# Side-chain changes in a minibinder against a DUF1579 domain-containing protein

The starting design is a 64-residue helical minibinder, modelled with its third helix lying across strands and loops of a DUF1579 domain-containing protein from Planctomycetia. All structures and binding effects described here are computed, not measured.

Target sequence: MKTTLRMLSGTLLGLAAMAGTIEAQEAAKPTAEHREMAKEVGVWDAEVKVWTQGPDGPPETSKGVEEITLMPGGLWILSKFEGEMAGHSFTGRGISGYDPDKKKFIDVWVDSTDPHMMILEGDYDQAAKTLTSFGKSTDPRTGKPYDVKTVTVLKGDDEREFTFLLKNDETQGEYLKILQMTYRRRAK

Starting design: MMTVGEAVQEALDLAPDPDEVYDRLDDRMEEFRENPPPGVTDRSIPWLFAFPKVMLPVYIRARQ

A model of the two together, with the target as the first chain:
Amino acid sequence: MKTTLRMLSGTLLGLAAMAGTIEAQEAAKPTAEHREMAKEVGVWDAEVKVWTQGPDGPPETSKGVEEITLMPGGLWILSKFEGEMAGHSFTGRGISGYDPDKKKFIDVWVDSTDPHMMILEGDYDQAAKTLTSFGKSTDPRTGKPYDVKTVTVLKGDDEREFTFLLKNDETQGEYLKILQMTYRRRAK
Amino acid sequence: MMTVGEAVQEALDLAPDPDEVYDRLDDRMEEFRENPPPGVTDRSIPWLFAFPKVMLPVYIRARQ
Repeated sequence: MKTTLRMLSGTLLGLAAMAGTIEAQEAAKPTAEHREMAKEVGVWDAEVKVWTQGPDGPPETSKGVEEITLMPGGLWILSKFEGEMAGHSFTGRGISGYDPDKKKFIDVWVDSTDPHMMILEGDYDQAAKTLTSFGKSTDPRTGKPYDVKTVTVLKGDDEREFTFLLKNDETQGEYLKILQMTYRRRAK
Repeated sequence: MMTVGEAVQEALDLAPDPDEVYDRLDDRMEEFRENPPPGVTDRSIPWLFAFPKVMLPVYIRARQ
């Protein structure tokens, strides 16, 4: 996925020549994409499937809860995940947004098992109701990066399917499914 | 017949430190490559080597 830096204020309007103009600048407003992300706010029950027997075998299923809140300003949502993966306790935190200059959805993830932050950038396909994101994570043994792909399918307002895929030199150039989460919005 | 998850648990049970856990998993994964367990196919063999990169930190953390 392509990334571009937001370069709107490379000079910040030039210190000497544009100081007054900088002071008059208003805070950025949410785009349509930010407002779509804000719809994720709520509490979600998760079913977590990990393919412990390979992609052709049965998955091992665990449960979790994800709480999503909107940061003031409407530009970022914050995720709090508590639950299990393959029957073991797992805690994670996410920050998600949209960069209107890059035209990319941004996801940042940290969790209880990995000291390395993961950053993903993605594109949303409106016709397919699917967000596809790419980034890197860190091999826990070697410290070398491996490639990550995530696919989130929106199934109406209250259901999501999230798939995490990995690629490295051992996967022969293919992204292989490792885990999948099905989210259902908790009824109030 | 041992699953990837069972191989990880075996390595955790038998190994006194994290480096030995990885060494035991490498040996077991090579055995799986040569003699795949039931339900594991040739197309899933690369996955057997990929899975621990994601899940081993979860299993190690559970011991703490």

On binder helix 3, A50, F51, V54, M55 and V58 cover a largely nonpolar surface that includes target V50, M85, F90, F164, L166 and I178. Binder W47 lies along the target loop from W51 to P55, and binder K53 pairs with target D139. From helix 2, binder Y22, D23 and D26 meet target R141.

Each trial changes the reference, meaning the best design so far, and is compared with it. All changes are in the binder, and target residues are identified as such.

## Trial 1: V40W/R43I

Neither V40, in a loop, nor R43, in helix 3, is in sustained contact with the target. Replacing them with tryptophan and isoleucine reduces predicted binding, and the starting design remains the reference. The variant cannot be placed reliably on the target. The old contacts do not explain the loss, and either change could be responsible.

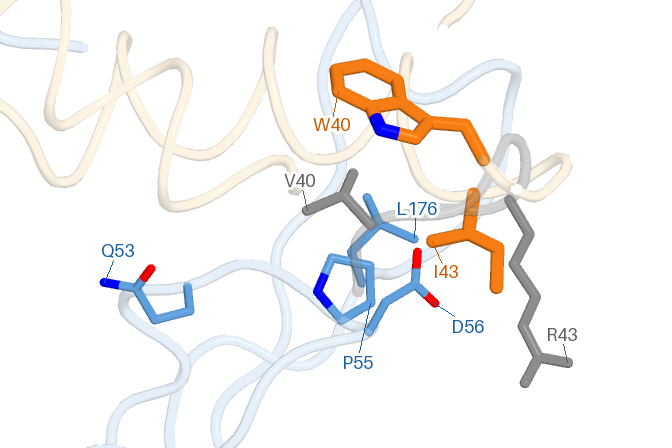
V40W/R43I with target Q53, P55, D56 and L176, showing old side chains in gray, new ones in orange and target residues in blue. These views use one predicted model apiece and draw its polar contacts as dashes; the text counts only contacts that most of the models share.

## Trial 2: P57T

Threonine replaces P57, which rests against target T113 and P140 from within helix 3. The variant is predicted to bind more weakly and is set aside. Its position on the target is uncertain. Although proline usually disrupts helices, here its ring, or the bend it encourages, may fit the target loops.

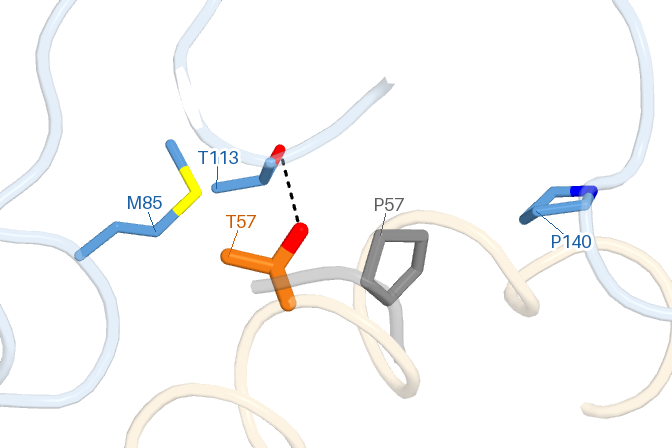
P57T with target M85, T113 and P140.

## Trial 3: M55L

M55, in helix 3, touches target V50 and M85 and is changed to leucine. Predicted affinity is lower, so methionine stays. No dependable model of the complex emerges. Both residues are hydrophobic, which suggests that methionine's reach and flexibility suit this site better than a shorter, branched chain.

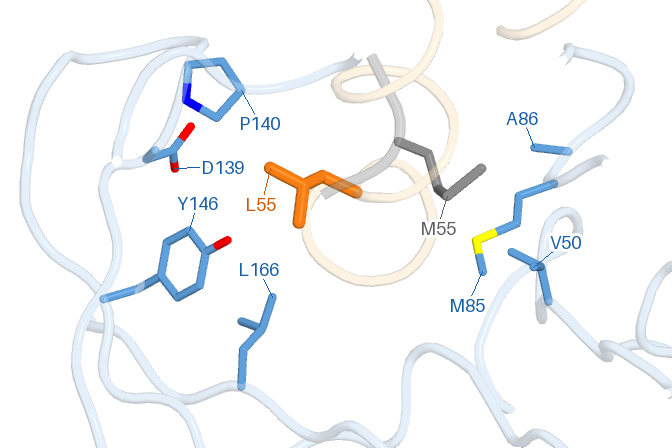
M55L with target residues including V50, M85 and A86.

## Trial 4: V54K

Lysine takes the place of V54, which faces the target strand residues F164 and I178 from helix 3. Predicted binding is greatly reduced, and the change is dropped. The binder no longer has a well-defined placement, probably because a charge is costly to bury against nonpolar side chains.

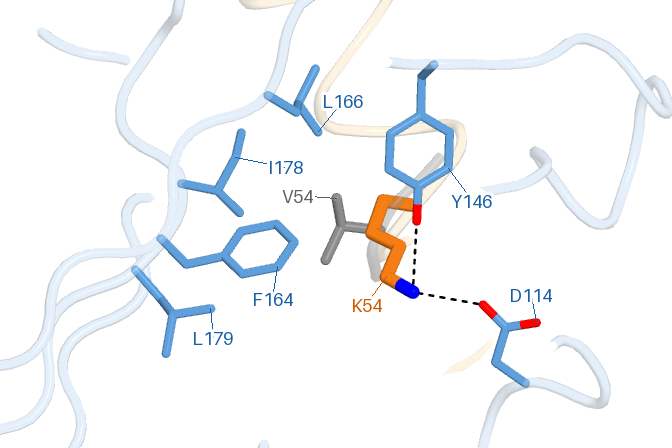
V54K with target residues including F164, L166 and I178.

## Trial 5: F49S

F49, in helix 3, lies against target E170 and is changed to serine. This variant is predicted to bind much more tightly and becomes the reference. S49 still touches target E170. Elsewhere, binder R43 gains contact with target P55, while binder W47 loses its packing against target W51. A small polar group plausibly suits the acidic neighbor better than a bulky ring, and may let the helix settle differently.

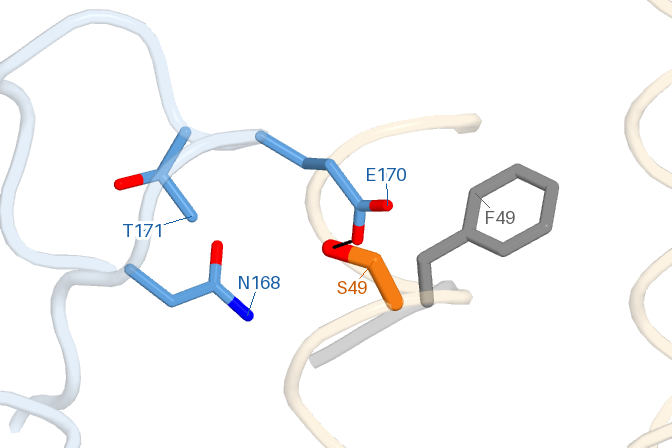
F49S with target N168, E170 and T171.

## Trial 6: V8W/D23E

Tryptophan replaces V8, a helix 1 residue with no persistent target contact, and glutamate replaces D23, which forms a salt bridge from helix 2 to target R141. Predicted binding is improved, and both changes enter the reference. W8 only grazes target T52, and E23 has just a marginal contact with target R141, while binder F51 now reaches target W51. A shift in packing may help, but the contacts give no clear explanation, and neither change can be credited alone.

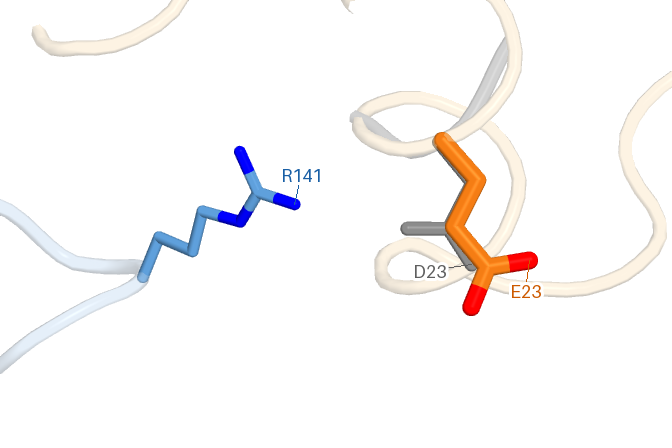
D23E with target R141.

## Trial 7: P46A

P46, early in helix 3, contacts target E170 and T171 in the reference. With alanine there, predicted affinity is higher, and the change is carried forward. A46 keeps the contact with target T171, and binder R43 now lies against target E174 and L176, forming a salt bridge with the glutamate. Alanine restores a backbone amide hydrogen and favors helix, which may position R43 better.

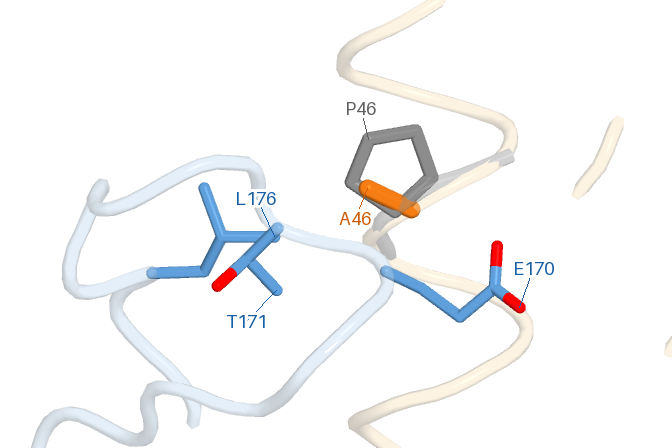
P46A with target E170, T171 and L176.

## Trial 8: G5H/F51E

G5, in helix 1, brushes target T52 and Q53 and becomes histidine. F51, in helix 3, sits among target V50, W51, T52 and I178 and becomes glutamate. Predicted affinity is far lower, and neither change is kept. The complex cannot be modelled with confidence. A carboxylate in the mostly nonpolar site of F51 is a plausible cause, but the added bulk at position 5 could also contribute.

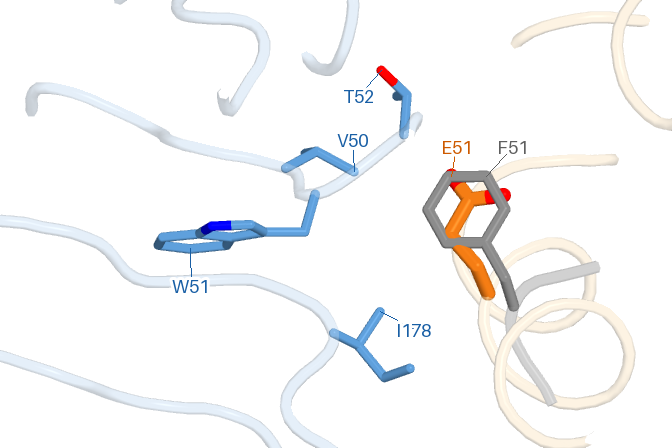
F51E with target V50, W51, T52 and I178.

## Trial 9: R61S

R61, near the end of helix 3, touches target T113 and is shortened to serine. Predicted binding is essentially unchanged, and the reference keeps arginine. S61 also touches target T113, so this contact appears to need neither length nor charge.

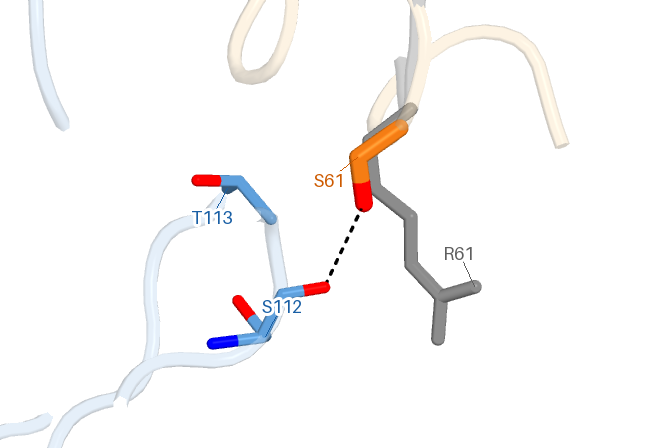
R61S with target S112 and T113.

## Trial 10: D26E

D26, in helix 2, forms a salt bridge with target R141 and is lengthened to glutamate. The variant is predicted to bind about as tightly as the reference and is not adopted. E26 makes the same bridge, and the flexible arginine probably accommodates the extra methylene.

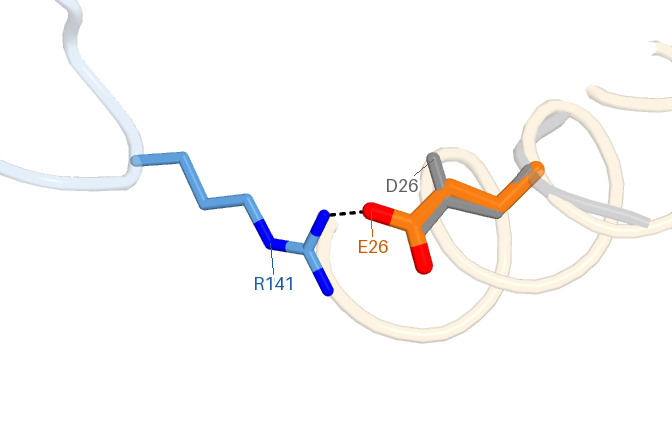
D26E with target R141.

## Trial 11: V54L

Leucine replaces V54 against target F164 and I178. Predicted affinity is similar, so valine stays. L54 preserves those contacts and extends to target L179. Set beside V54K, this suggests that nonpolar character matters more here than exact size, and that an added contact need not bring a gain.

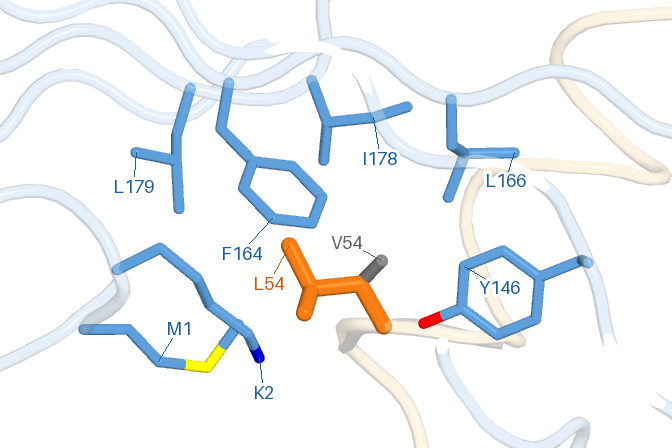
V54L with target residues including F164, I178 and L179.

## Trial 12: R61L

R61, beside target T113, is changed to leucine. There is no appreciable change in predicted binding, and the reference stands. L61 contacts target S112 instead. With charged, small polar and hydrophobic residues faring alike, this position seems to be a permissive edge of the interface.

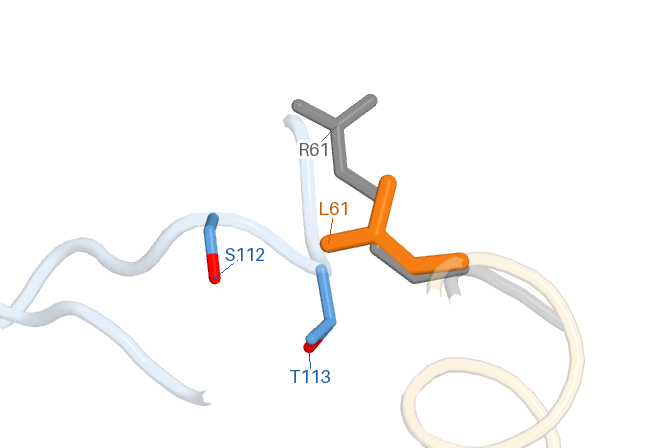
R61L with target S112 and T113.

## Trial 13: Y22W

Y22, in helix 2, leans on target R141 and is exchanged for tryptophan. Predicted affinity stays about level, and tyrosine is retained. W22 meets the same arginine, presumably because either ring offers it a suitable flat surface.

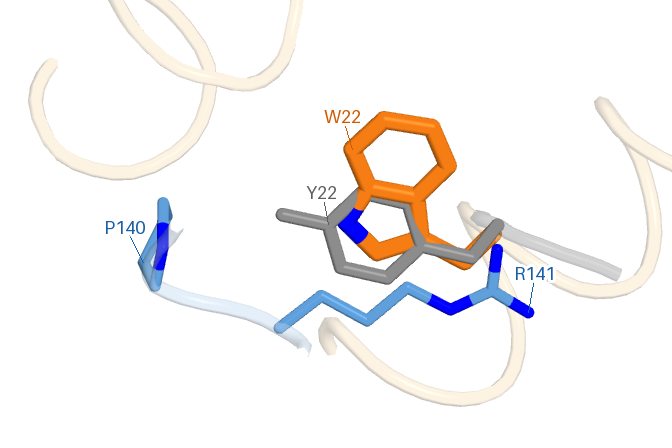
Y22W with target P140 and R141.

## Trial 14: S49T

In the reference, S49 hydrogen-bonds to target N168 and touches target E170. Substituting threonine leaves predicted binding about the same, and serine remains. T49 keeps both interactions, suggesting that the shared hydroxyl serves equally well and that there is room for a methyl group.

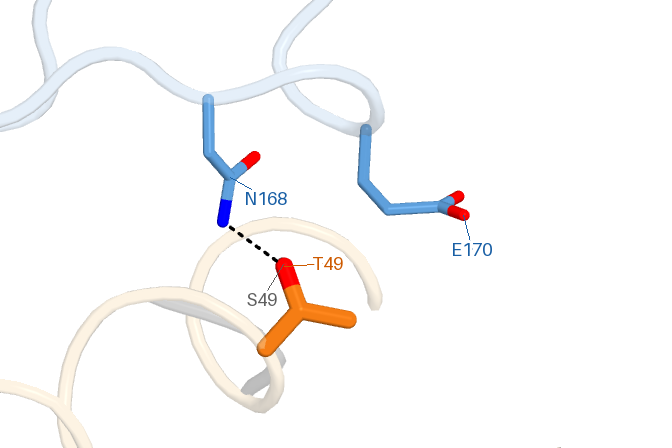
S49T with target N168 and E170.

## Trial 15: F51Y

Tyrosine replaces F51 amid target V50, W51, T52 and I178. The two designs are predicted to bind comparably, and phenylalanine is kept. Y51 holds on to target V50, T52 and I178, though not W51. The aromatic ring probably supplies most of the packing, with or without a hydroxyl.

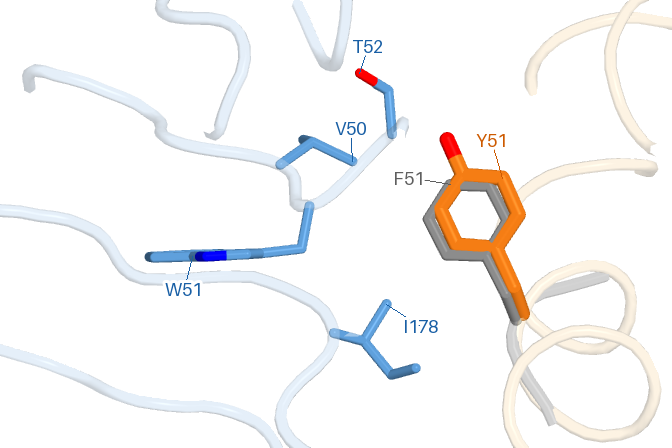
F51Y with target V50, W51, T52 and I178.

## Trial 16: Y59I

Y59, late in helix 3, rests on target H88 and is changed to isoleucine. Predicted binding is effectively unaltered, so the change is not carried forward. I59 still meets target H88, which suggests that a ring is not required. Binder K53, V58 and R61 gain contacts with target P140, M85 and S112, respectively, without evident benefit.

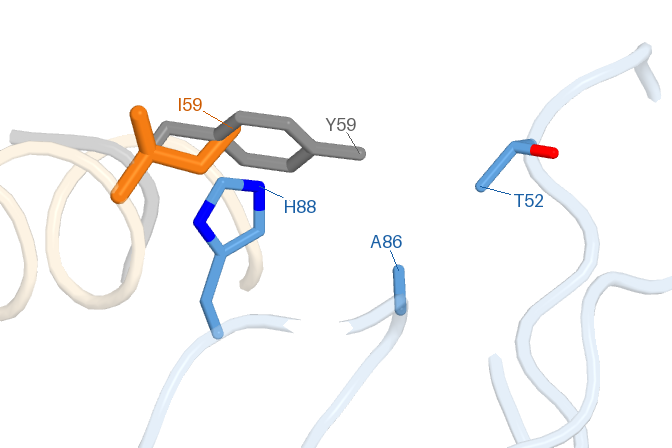
Y59I with target T52, A86 and H88.

## Trial 17: F51N

F51, in contact with target V50, W51, T52 and I178, is changed to asparagine. The variant is predicted to bind much more weakly and is discarded. No reliable bound arrangement is found. Since tyrosine is tolerated, the likely cause is the loss of a large nonpolar surface. The same loss could account for the result of G5H/F51E, although that trial does not isolate it.

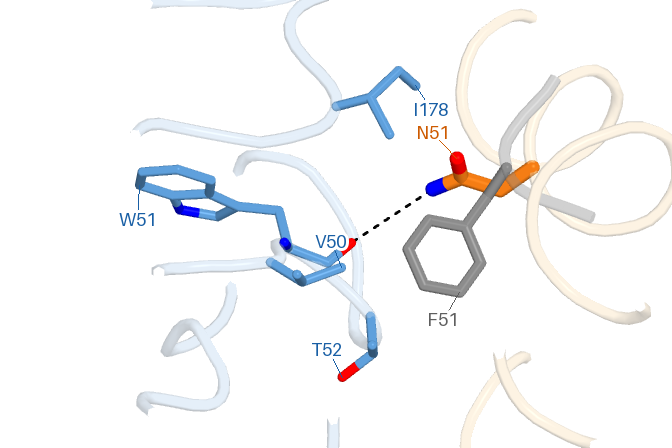
F51N with target V50, W51, T52 and I178.

## The design carrying V8W/D23E/P46A/F49S

The best design overall is the reference set in trial 7. Its complex is modelled with confidence, and its predicted affinity is far higher than that of the starting design.

Final design: MMTVGEAWQEALDLAPDPDEVYERLDDRMEEFRENPPPGVTDRSIAWLSAFPKVMLPVYIRARQ

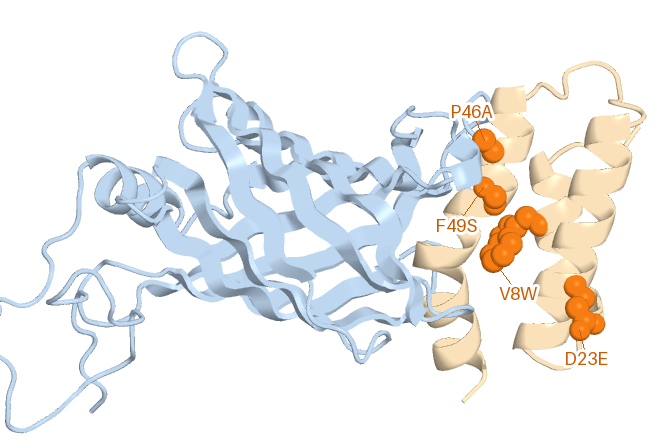
The whole final complex, with the target in pale blue, the binder in pale orange and the side chains changed by V8W/D23E/P46A/F49S as orange spheres.

## What this target wants from a binder

The predictions favor a helix that presents a nonpolar face to the target's strands. On the binder, this means an aromatic ring at 51, valine or leucine at 54, methionine over leucine at 55, and proline over threonine at 57. Binder W47, A50 and V58 extend this face in the model but are untested.

Near target N168, E170 and T171, the predictions favor small binder residues: serine or threonine at 49, and alanine over proline at 46. Modelled salt bridges surround the core, joining binder D26 to target R141, binder R33 to target E170, binder R43 to target D56 and E174, and binder K53 to target D139. V8W/D23E is favored as a pair, while binder positions 22, 26, 59 and 61 accept the alternatives tried without gain.

The predictions argue most strongly against a charged or small polar residue in the nonpolar core, as in V54K and F51N, and against a bulky phenylalanine at 49. They also disfavor the paired change V40W/R43I.